Sequence preferences of a minibinder against a CENP-V/GFA domain

The target is a CENP-V/GFA domain-containing protein from Pseudomonadota, possibly a single domain of a larger chain. Its binding site consists mainly of loops beside a few strand residues, and mixes aromatic and aliphatic side chains with scattered charges and exposed backbone.

Target sequence: MTTGRCLCGKTTWRFEGEPTWQCYCHCDDCRRNCAAPVVGWLGVPLRSFQWTGTTPRIFNSSPGVRRHFCGECGSPIGFEADHYAGGMHLYAGSRDAPETFAPQFHVNWPERLPSLTLFDDLPKYQRTLLYAPEDLSSYRG

Starting minibinder, 74 residues: GLSLRNKATVQMVKNFLEVYEDDPGTKGIQELYQQLLKATTDEEADPIIEQIDKKRPEFVARKLASGDLEENNN

Structure prediction before any mutation:
């Protein structure tokens, strides 16, 4: 079982079992939403996920997209989208025990900042999950 | 064997179809998903994923345009 919280601790969450995936995302939207050069993500089945504290507020950044954030402190926490229905996507930085984050790959790699140096051998994908892998051939491990 | 990325994609397609299981508009995606479950290598899986990727956003776009999808702002 995995748990997490916002900065102020009012919005909390849990999920059962293992995440479906863990990754780094380099896209501009993630950078702006989190004020961070790169963000870690946990993807989990929505049926395994629960809000356990105060329910977060939702920002509808585009049709079918729900961005969850703490209404008290503003911490960005989660992402749901109709084209990713059935999944809850959590910023890995909200996880309790953050040292246990185990990313498996990078997505949106071409959008990465030149000021960021990462020396790992993880696969680097051109686009995010669910896109046809042909766009990812440049970064196969 | 499938890459970790493609294993994750299989699970995400499963989750998507569970949400829309009774919707006849997903029949083509459901058939492709059954083929995807039989794939044992990325070479087998990738072309099937490509087809699903083309159909899935088109389905969601039709649902959004028709007003059949609801936003939850609780």
């Amino acid at each position: 079982m995995t748990t997490g919280r916002c900065l102020c601790g009012k919005t909390t969450w849990r999920f059962e079992g293992e995440p479906t995936w863990q990754c780094y995302c380099h896209c501009d939207d993630c950078r702006r939403n989190c004020a961070a050069p790169v963000v870690g993500w946990l993807g989990v089945p929505l049926r395994s996920f629960q809000w356990t504290g105060t329910t977060p507020r939702i920002f509808n950044s585009s049709p079918g997209v729900r961005r969850h954030f703490c209404g008290e402190c503003g911490s960005p926490i989660g992402f749901e989208a109709d084209h990713y229905a059935g999944g809850m996507h959590l910023y890995a930085g909200s996880r309790d025990a953050p040292e246990t984050f185990a990313p498996q790959f990078h997505v949106n790699w071409p959008e990465r900042l030149p000021s960021l140096t990462l020396f790992d051998d993880l696969p680097k994908y051109q686009r995010t999950l669910l896109y046809a892998p042909e766009d990812l051939s440049s970064y196969r491990g | 064997g499938l890459s970790l990325r493609n294993k994750a994609t299989v699970q995400m397609v499963k989750n998507f179809l569970e949400v829309y299981e009774d919707d006849p508009g997903t029949k083509g995606i459901q058939e492709l998903y059954q083929q995807l479950l039989k794939a044992t290598t990325d070479e087998e899986a990738d072309p099937i994923i490509e087809q699903i990727d083309k159909k899935r956003p088109e389905f969601v776009a039709r649902k959004l345009a028709s007003g059949d999808l609801e936003e939850n702002n609780n």

The binder engages this site through its first helix, which lies against target Trp21, Tyr84, Phe105 and Leu129, and its third, which runs past target Pro63, His83 and Tyr131. All structures and outcomes described here are computed, and none has been measured. Each design is made from the running best, initially the starting sequence, and compared with it. Mutations always refer to the binder.

The first design combines R56L and E71Q, and it underperforms in silico. Binder Arg56, in the third helix, hydrogen-bonds to the backbone of target His83 and rests on Leu130, while Glu71 in the binder's tail only grazes the target. The variant cannot be placed reliably, but leucine could not supply that hydrogen bond.

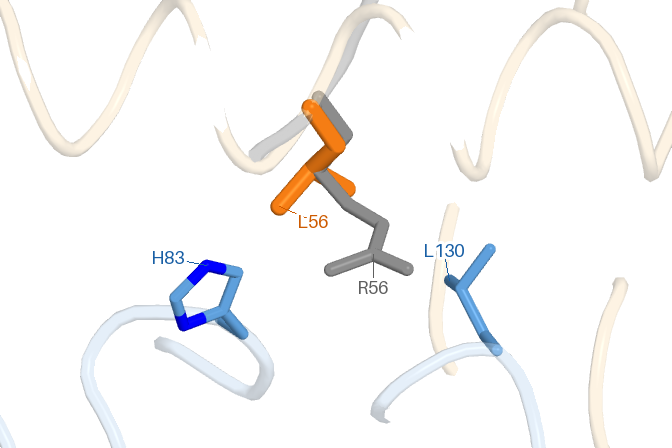
R56L beside target His83 and Leu130, with the old side chain in gray, the new one in orange and target residues in blue. Each close-up shows one of several predicted models, with close polar atoms joined by dashes; the text counts only contacts that most of the models share.

D53N with R56E gives a large predicted loss. Binder Asp53 originally lies against target Tyr131 and hydrogen-bonds to the backbone of Ala132. Neutralizing it while reversing the charge at position 56 may disturb both of the third helix's backbone bonds, although no dependable complex is available to show this.

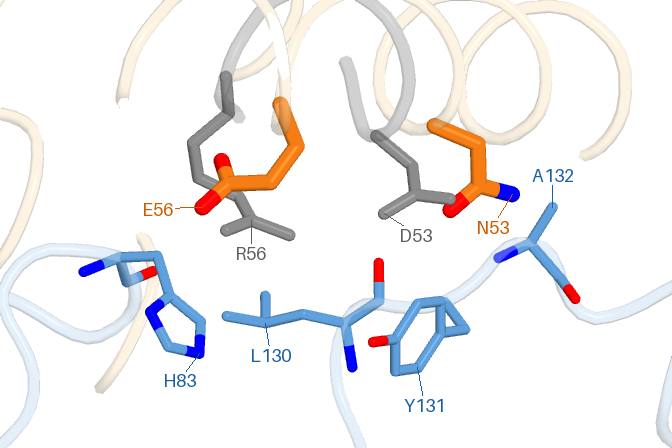
D53N and R56E laid onto the earlier pose, with target His83, Leu130, Tyr131 and Ala132.

With N15F and E50D, the modelled interaction gets much weaker. Asn15, in the binder's first helix, hydrogen-bonds to target Arg47 and sits against Gly86, while binder Glu50 touches target Ala132. The new arrangement is uncertain; a phenyl ring may be too bulky at position 15, and the shorter acid may also contribute.

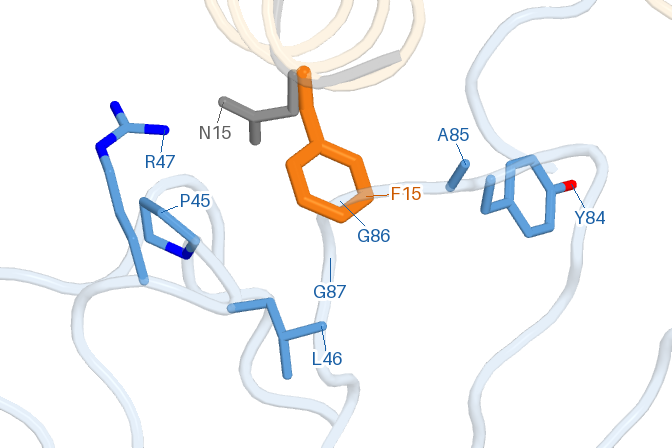
N15F superimposed on the earlier pose, near target Pro45, Arg47 and Gly86.

The design carrying M12G and N74L underperforms by a wide margin in silico. Binder Met12 nestles among target Trp21, Tyr84, Leu129 and Leu130, whereas the binder's terminal Asn74 hardly reaches the surface. Glycine removes the nonpolar side chain and tends to destabilize helices, making it the likelier cause, though the variant has no trustworthy placement.

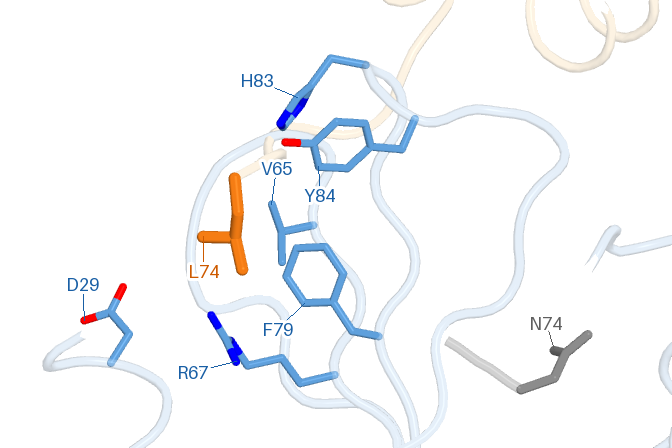
N74L laid onto the earlier pose, with target Val65, Arg67 and Phe79.

D53H and L64T together bring a predicted loss. The mutations replace the aspartate bonded to the backbone of target Ala132 and a third-helix leucine resting on target Pro63. Threonine offers less nonpolar surface than leucine, but the new contacts are unresolved and either change could be responsible.

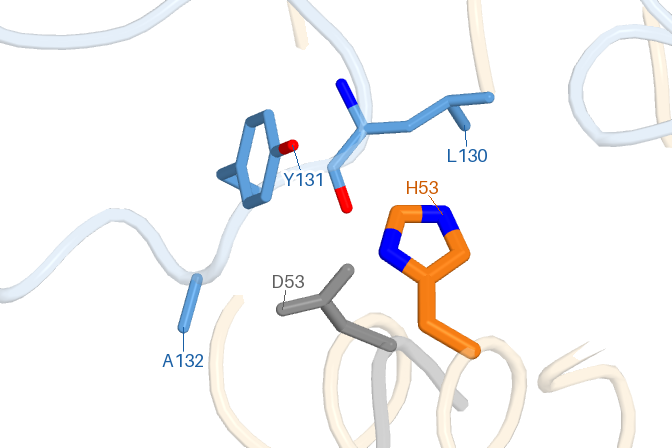
D53H superimposed on the earlier pose, beside target Leu130, Tyr131 and Ala132.

R5F with E71P gives a large predicted gain and becomes the running best. Binder Arg5 lay against target Phe105, Tyr125 and Leu129 and hydrogen-bonded to the backbone of Thr128 and Tyr131. Phenylalanine gives up those bonds, keeps the packing and adds target Val107, suggesting that this largely nonpolar patch suits a ring. In the tail, Pro71 turns a glancing contact into a backbone-to-backbone hydrogen bond with target Gly64, perhaps by stiffening the chain. The two contributions cannot be separated.

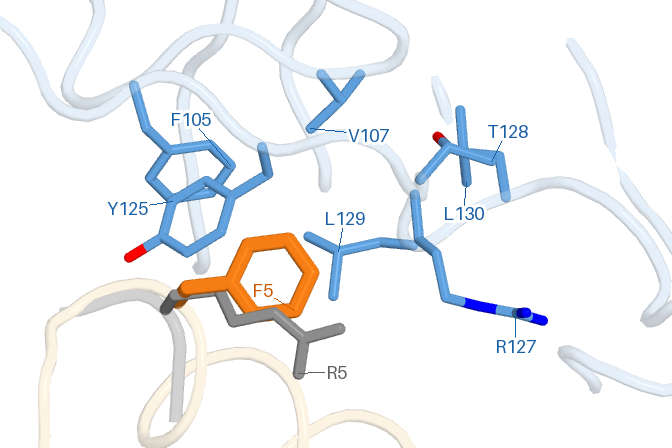
R5F among target Phe105, Val107, Tyr125 and Leu129.

When F5N and Q11Y are introduced, the modelled interaction weakens sharply. No reliable complex emerges, but a small polar asparagine is unlikely to cover the patch occupied by binder Phe5. Replacing Gln11, which leans on target Thr20 from the first helix, may add to the cost.

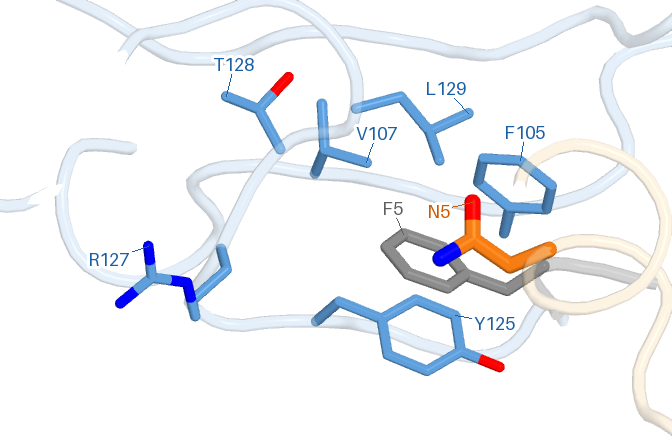
F5N laid onto the earlier pose, with target Phe105, Val107, Tyr125 and Leu129.

Pairing M12Y with N15M yields a design that underperforms in silico. Binder Tyr12 retains methionine's contacts with target Trp21 and Tyr84 and hydrogen-bonds to Trp21 and His89, but loses Leu129. Binder Met15 stays on target Gly86 and reaches Pro45, giving up the bond to Arg47. The added hydrogen bonds apparently do not repay the other changes.

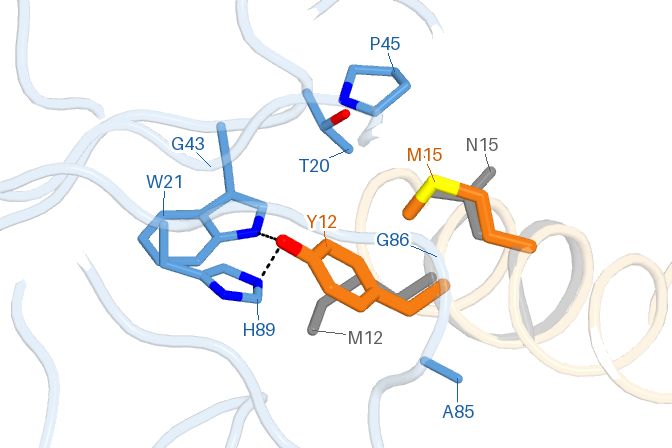
M12Y and N15M with target Trp21, Pro45, Gly86 and His89.

For N15F with Y20M, the predicted loss is large. Binder Tyr20 only brushes target Asp82 and Ala85, and the variant's position on the target is uncertain. Both designs containing Phe15 fare badly, which suggests that the space beside target Gly86 suits a rigid ring poorly.

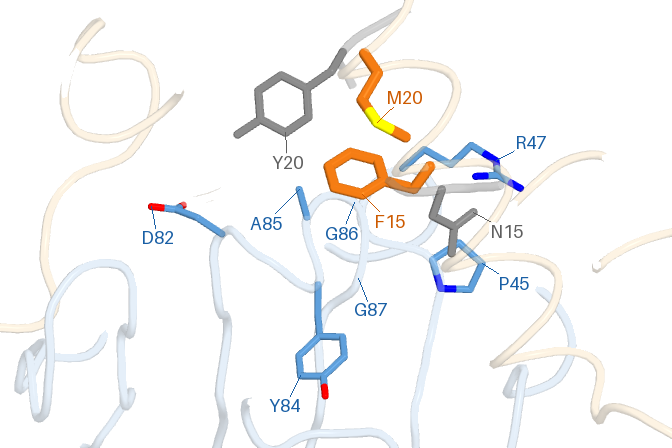
N15F and Y20M superimposed on the earlier pose, near target Arg47, Asp82, Ala85 and Gly86.

The design with D53E and P57D outperforms the running best in silico, and both mutations are carried forward. Binder Asp53 has no stable contact in the parent, whereas the longer Glu53 reaches target Leu130 and Tyr131 and hydrogen-bonds to the latter's backbone. Asp57 trades proline's packing against target Pro133 for marginal contacts, and binder Arg56 gains packing against target His83. Removing a proline from within the third helix may also make it more regular.

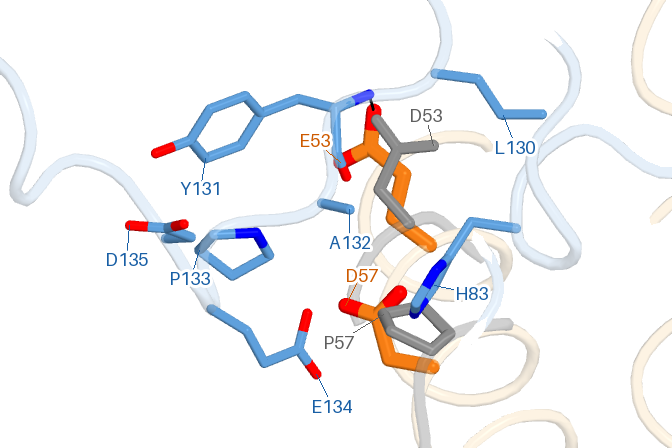
P57D and D53E beside target His83, Leu130, Tyr131 and Pro133.

L4P and D57R make the modelled interaction weaker. Binder position 4 shifts from target Gln104 to Phe105, and binder Arg57 settles against target His83. Although binder Thr9 and Glu53 gain contacts, Phe16 and Val60 lose target His83, and Leu64 loses target Pro63. The arginine may displace useful packing, or the proline may alter the start of the first helix.

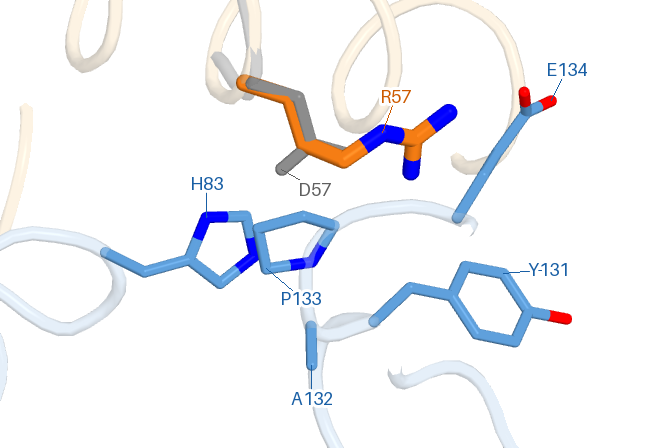
D57R near target His83, Tyr131 and Pro133.

Combining Q11R and D57E produces a large predicted loss. Binder Arg11 keeps glutamine's contact with target Thr20 and adds a hydrogen bond to its backbone, while Glu57, like the aspartate, only skims target His83 and Pro133. These contacts do not explain the result.

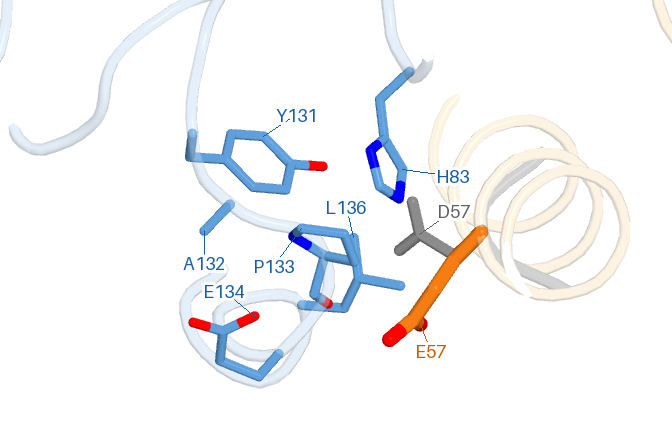
D57E with target His83, Pro133 and Glu134.

With F5W and M12S, the design falls far below the running best in silico. Binder Trp5 occupies much the same patch as phenylalanine, gaining target Val107 and Leu130 but losing Leu129. Ser12 abandons methionine's packing and scarcely reaches target Tyr84 and Ala85. As with glycine, lost nonpolar bulk at position 12 is a plausible cause, so tryptophan's own effect remains open.

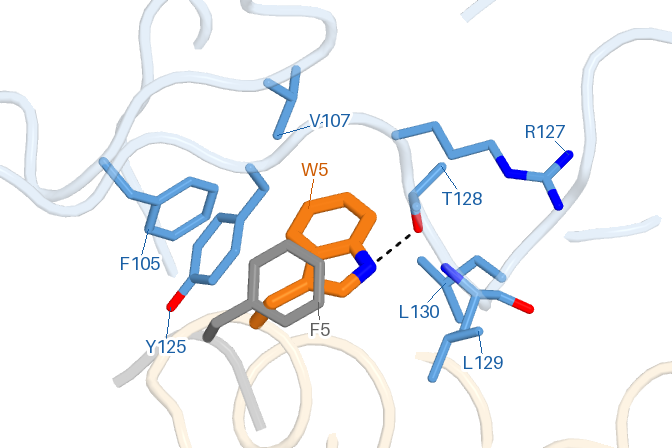
F5W among target Phe105, Val107, Tyr125 and Leu130.

L64Y and E70D make the modelled interaction stronger, and this design becomes the running best. Where binder Leu64 touched target Pro63, Tyr64 lies against target Asp82 and hydrogen-bonds to it, a natural pairing of hydroxyl and carboxylate. Binder position 70 goes from no stable contact to a faint one with the same aspartate. Elsewhere, binder Asn15 picks up target Pro45, and binder Pro71 meets target Pro63 and regains its bond to Gly64, so the benefit may be distributed.

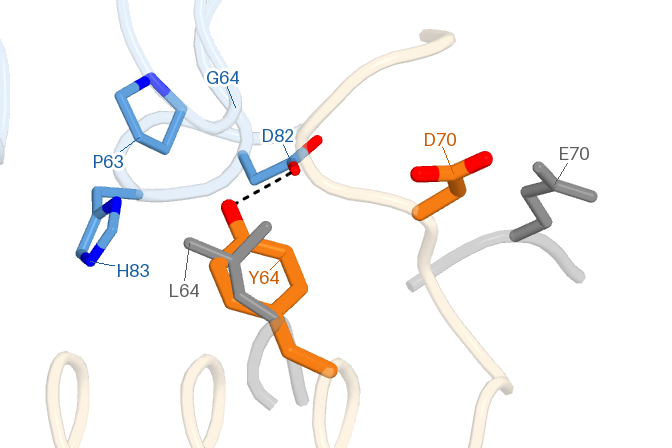
L64Y and E70D beside target Pro63, Gly64, Asp82 and His83.

N15Q with V19A leaves the modelled interaction essentially unchanged, and the running best is retained. Binder Gln15 preserves the contacts with target Pro45 and Gly86 and adds a hydrogen bond to Thr20, while Ala19 touches target Ala85 as valine did. Both changes appear tolerated, though opposing effects could cancel.

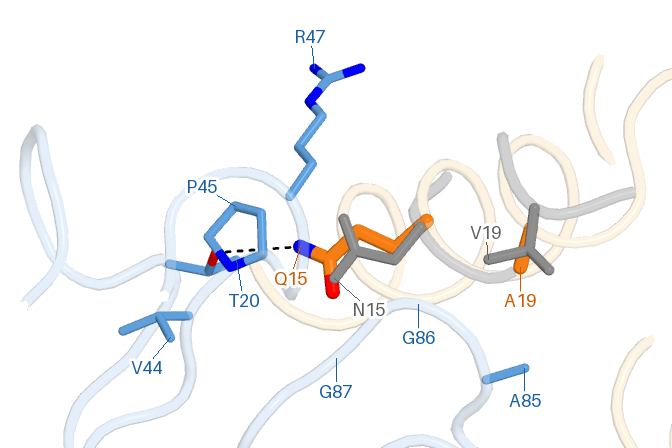
N15Q and V19A with target Thr20, Pro45, Ala85 and Gly86.

The combination of L4P and Y64R underperforms in silico. Binder Pro4 keeps target Phe105 but loses Gln104. Arg64 replaces tyrosine's interactions with a salt bridge to target Asp82 and contacts target Pro63, which binder Pro71 relinquishes. Since Pro4 also appears in an earlier predicted loss, arginine cannot be singled out.

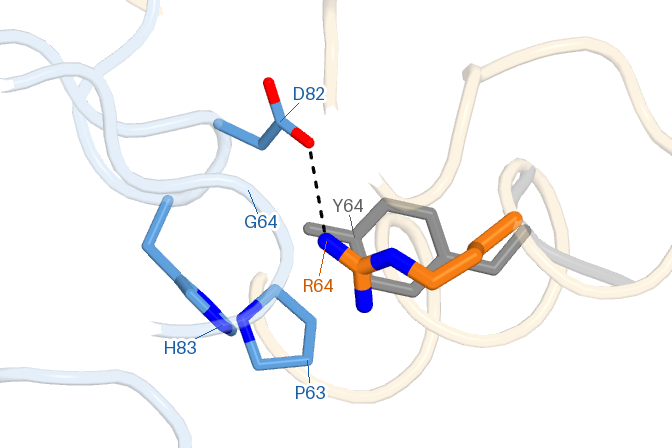
Y64R near target Pro63, Gly64, Asp82 and His83.

E53W and R56D lead to a large predicted loss. Binder Glu53 no longer holds a steady contact in the running best, and tryptophan adds packing against target Tyr84 and Leu136. Binder Asp56 keeps target His83 but loses Tyr84. A short acid probably substitutes poorly for arginine's long, positive side chain, in keeping with the other replacements here, although the tryptophan may share the blame.

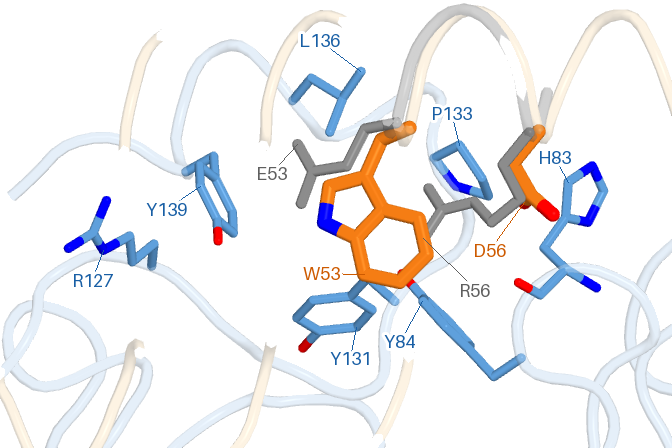
E53W and R56D with target His83, Tyr84 and Leu136.

The best design overall carries R5F, D53E, P57D, L64Y, E70D and E71P. It far outperforms the starting sequence in silico, and its interface is predicted with confidence.

Its sequence is: GLSLFNKATVQMVKNFLEVYEDDPGTKGIQELYQQLLKATTDEEADPIIEQIEKKRDEFVARKYASGDLDPNNN

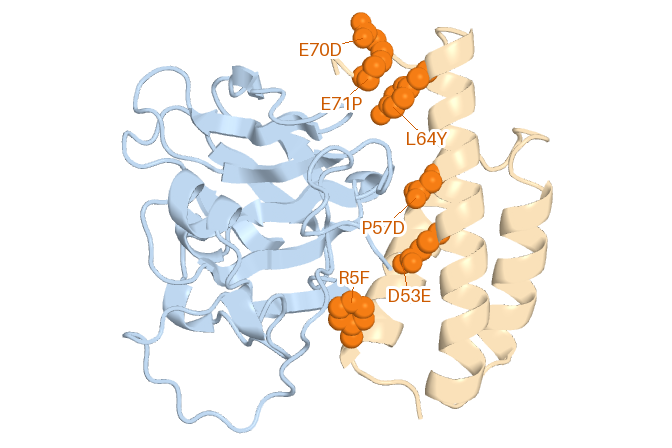
The whole final complex, with the target in pale blue, the binder in pale orange and side chains that differ from the start as orange spheres.

Because the mutations come in pairs, preferences at single positions are inferences. On the binder's first helix, the predictions favor phenylalanine at position 5, against target Val107, Tyr125 and Leu129, and a flexible, nonpolar methionine at 12, against target Trp21 and Tyr84. They also favor leucine at 4 and an amide side chain at 15, the latter beside target Pro45 and Gly86. Binder Phe16 packs against target His83 and Ala85, and binder Glu18 forms a salt bridge with target Arg47, though neither is varied here.

On the third helix and tail, the predictions favor arginine at 56 against target His83 and Tyr84, glutamate at 53 together with aspartate at 57, tyrosine at 64 bonding to target Asp82, and proline at 71 beside target Gly64. They disfavor a small polar residue at 5, a very small one at 12, an aromatic ring at 15, proline at 4, and leucine or an acid at 56. Extra hydrogen bonds or salt bridges do not by themselves ensure a predicted gain, particularly when existing packing is lost.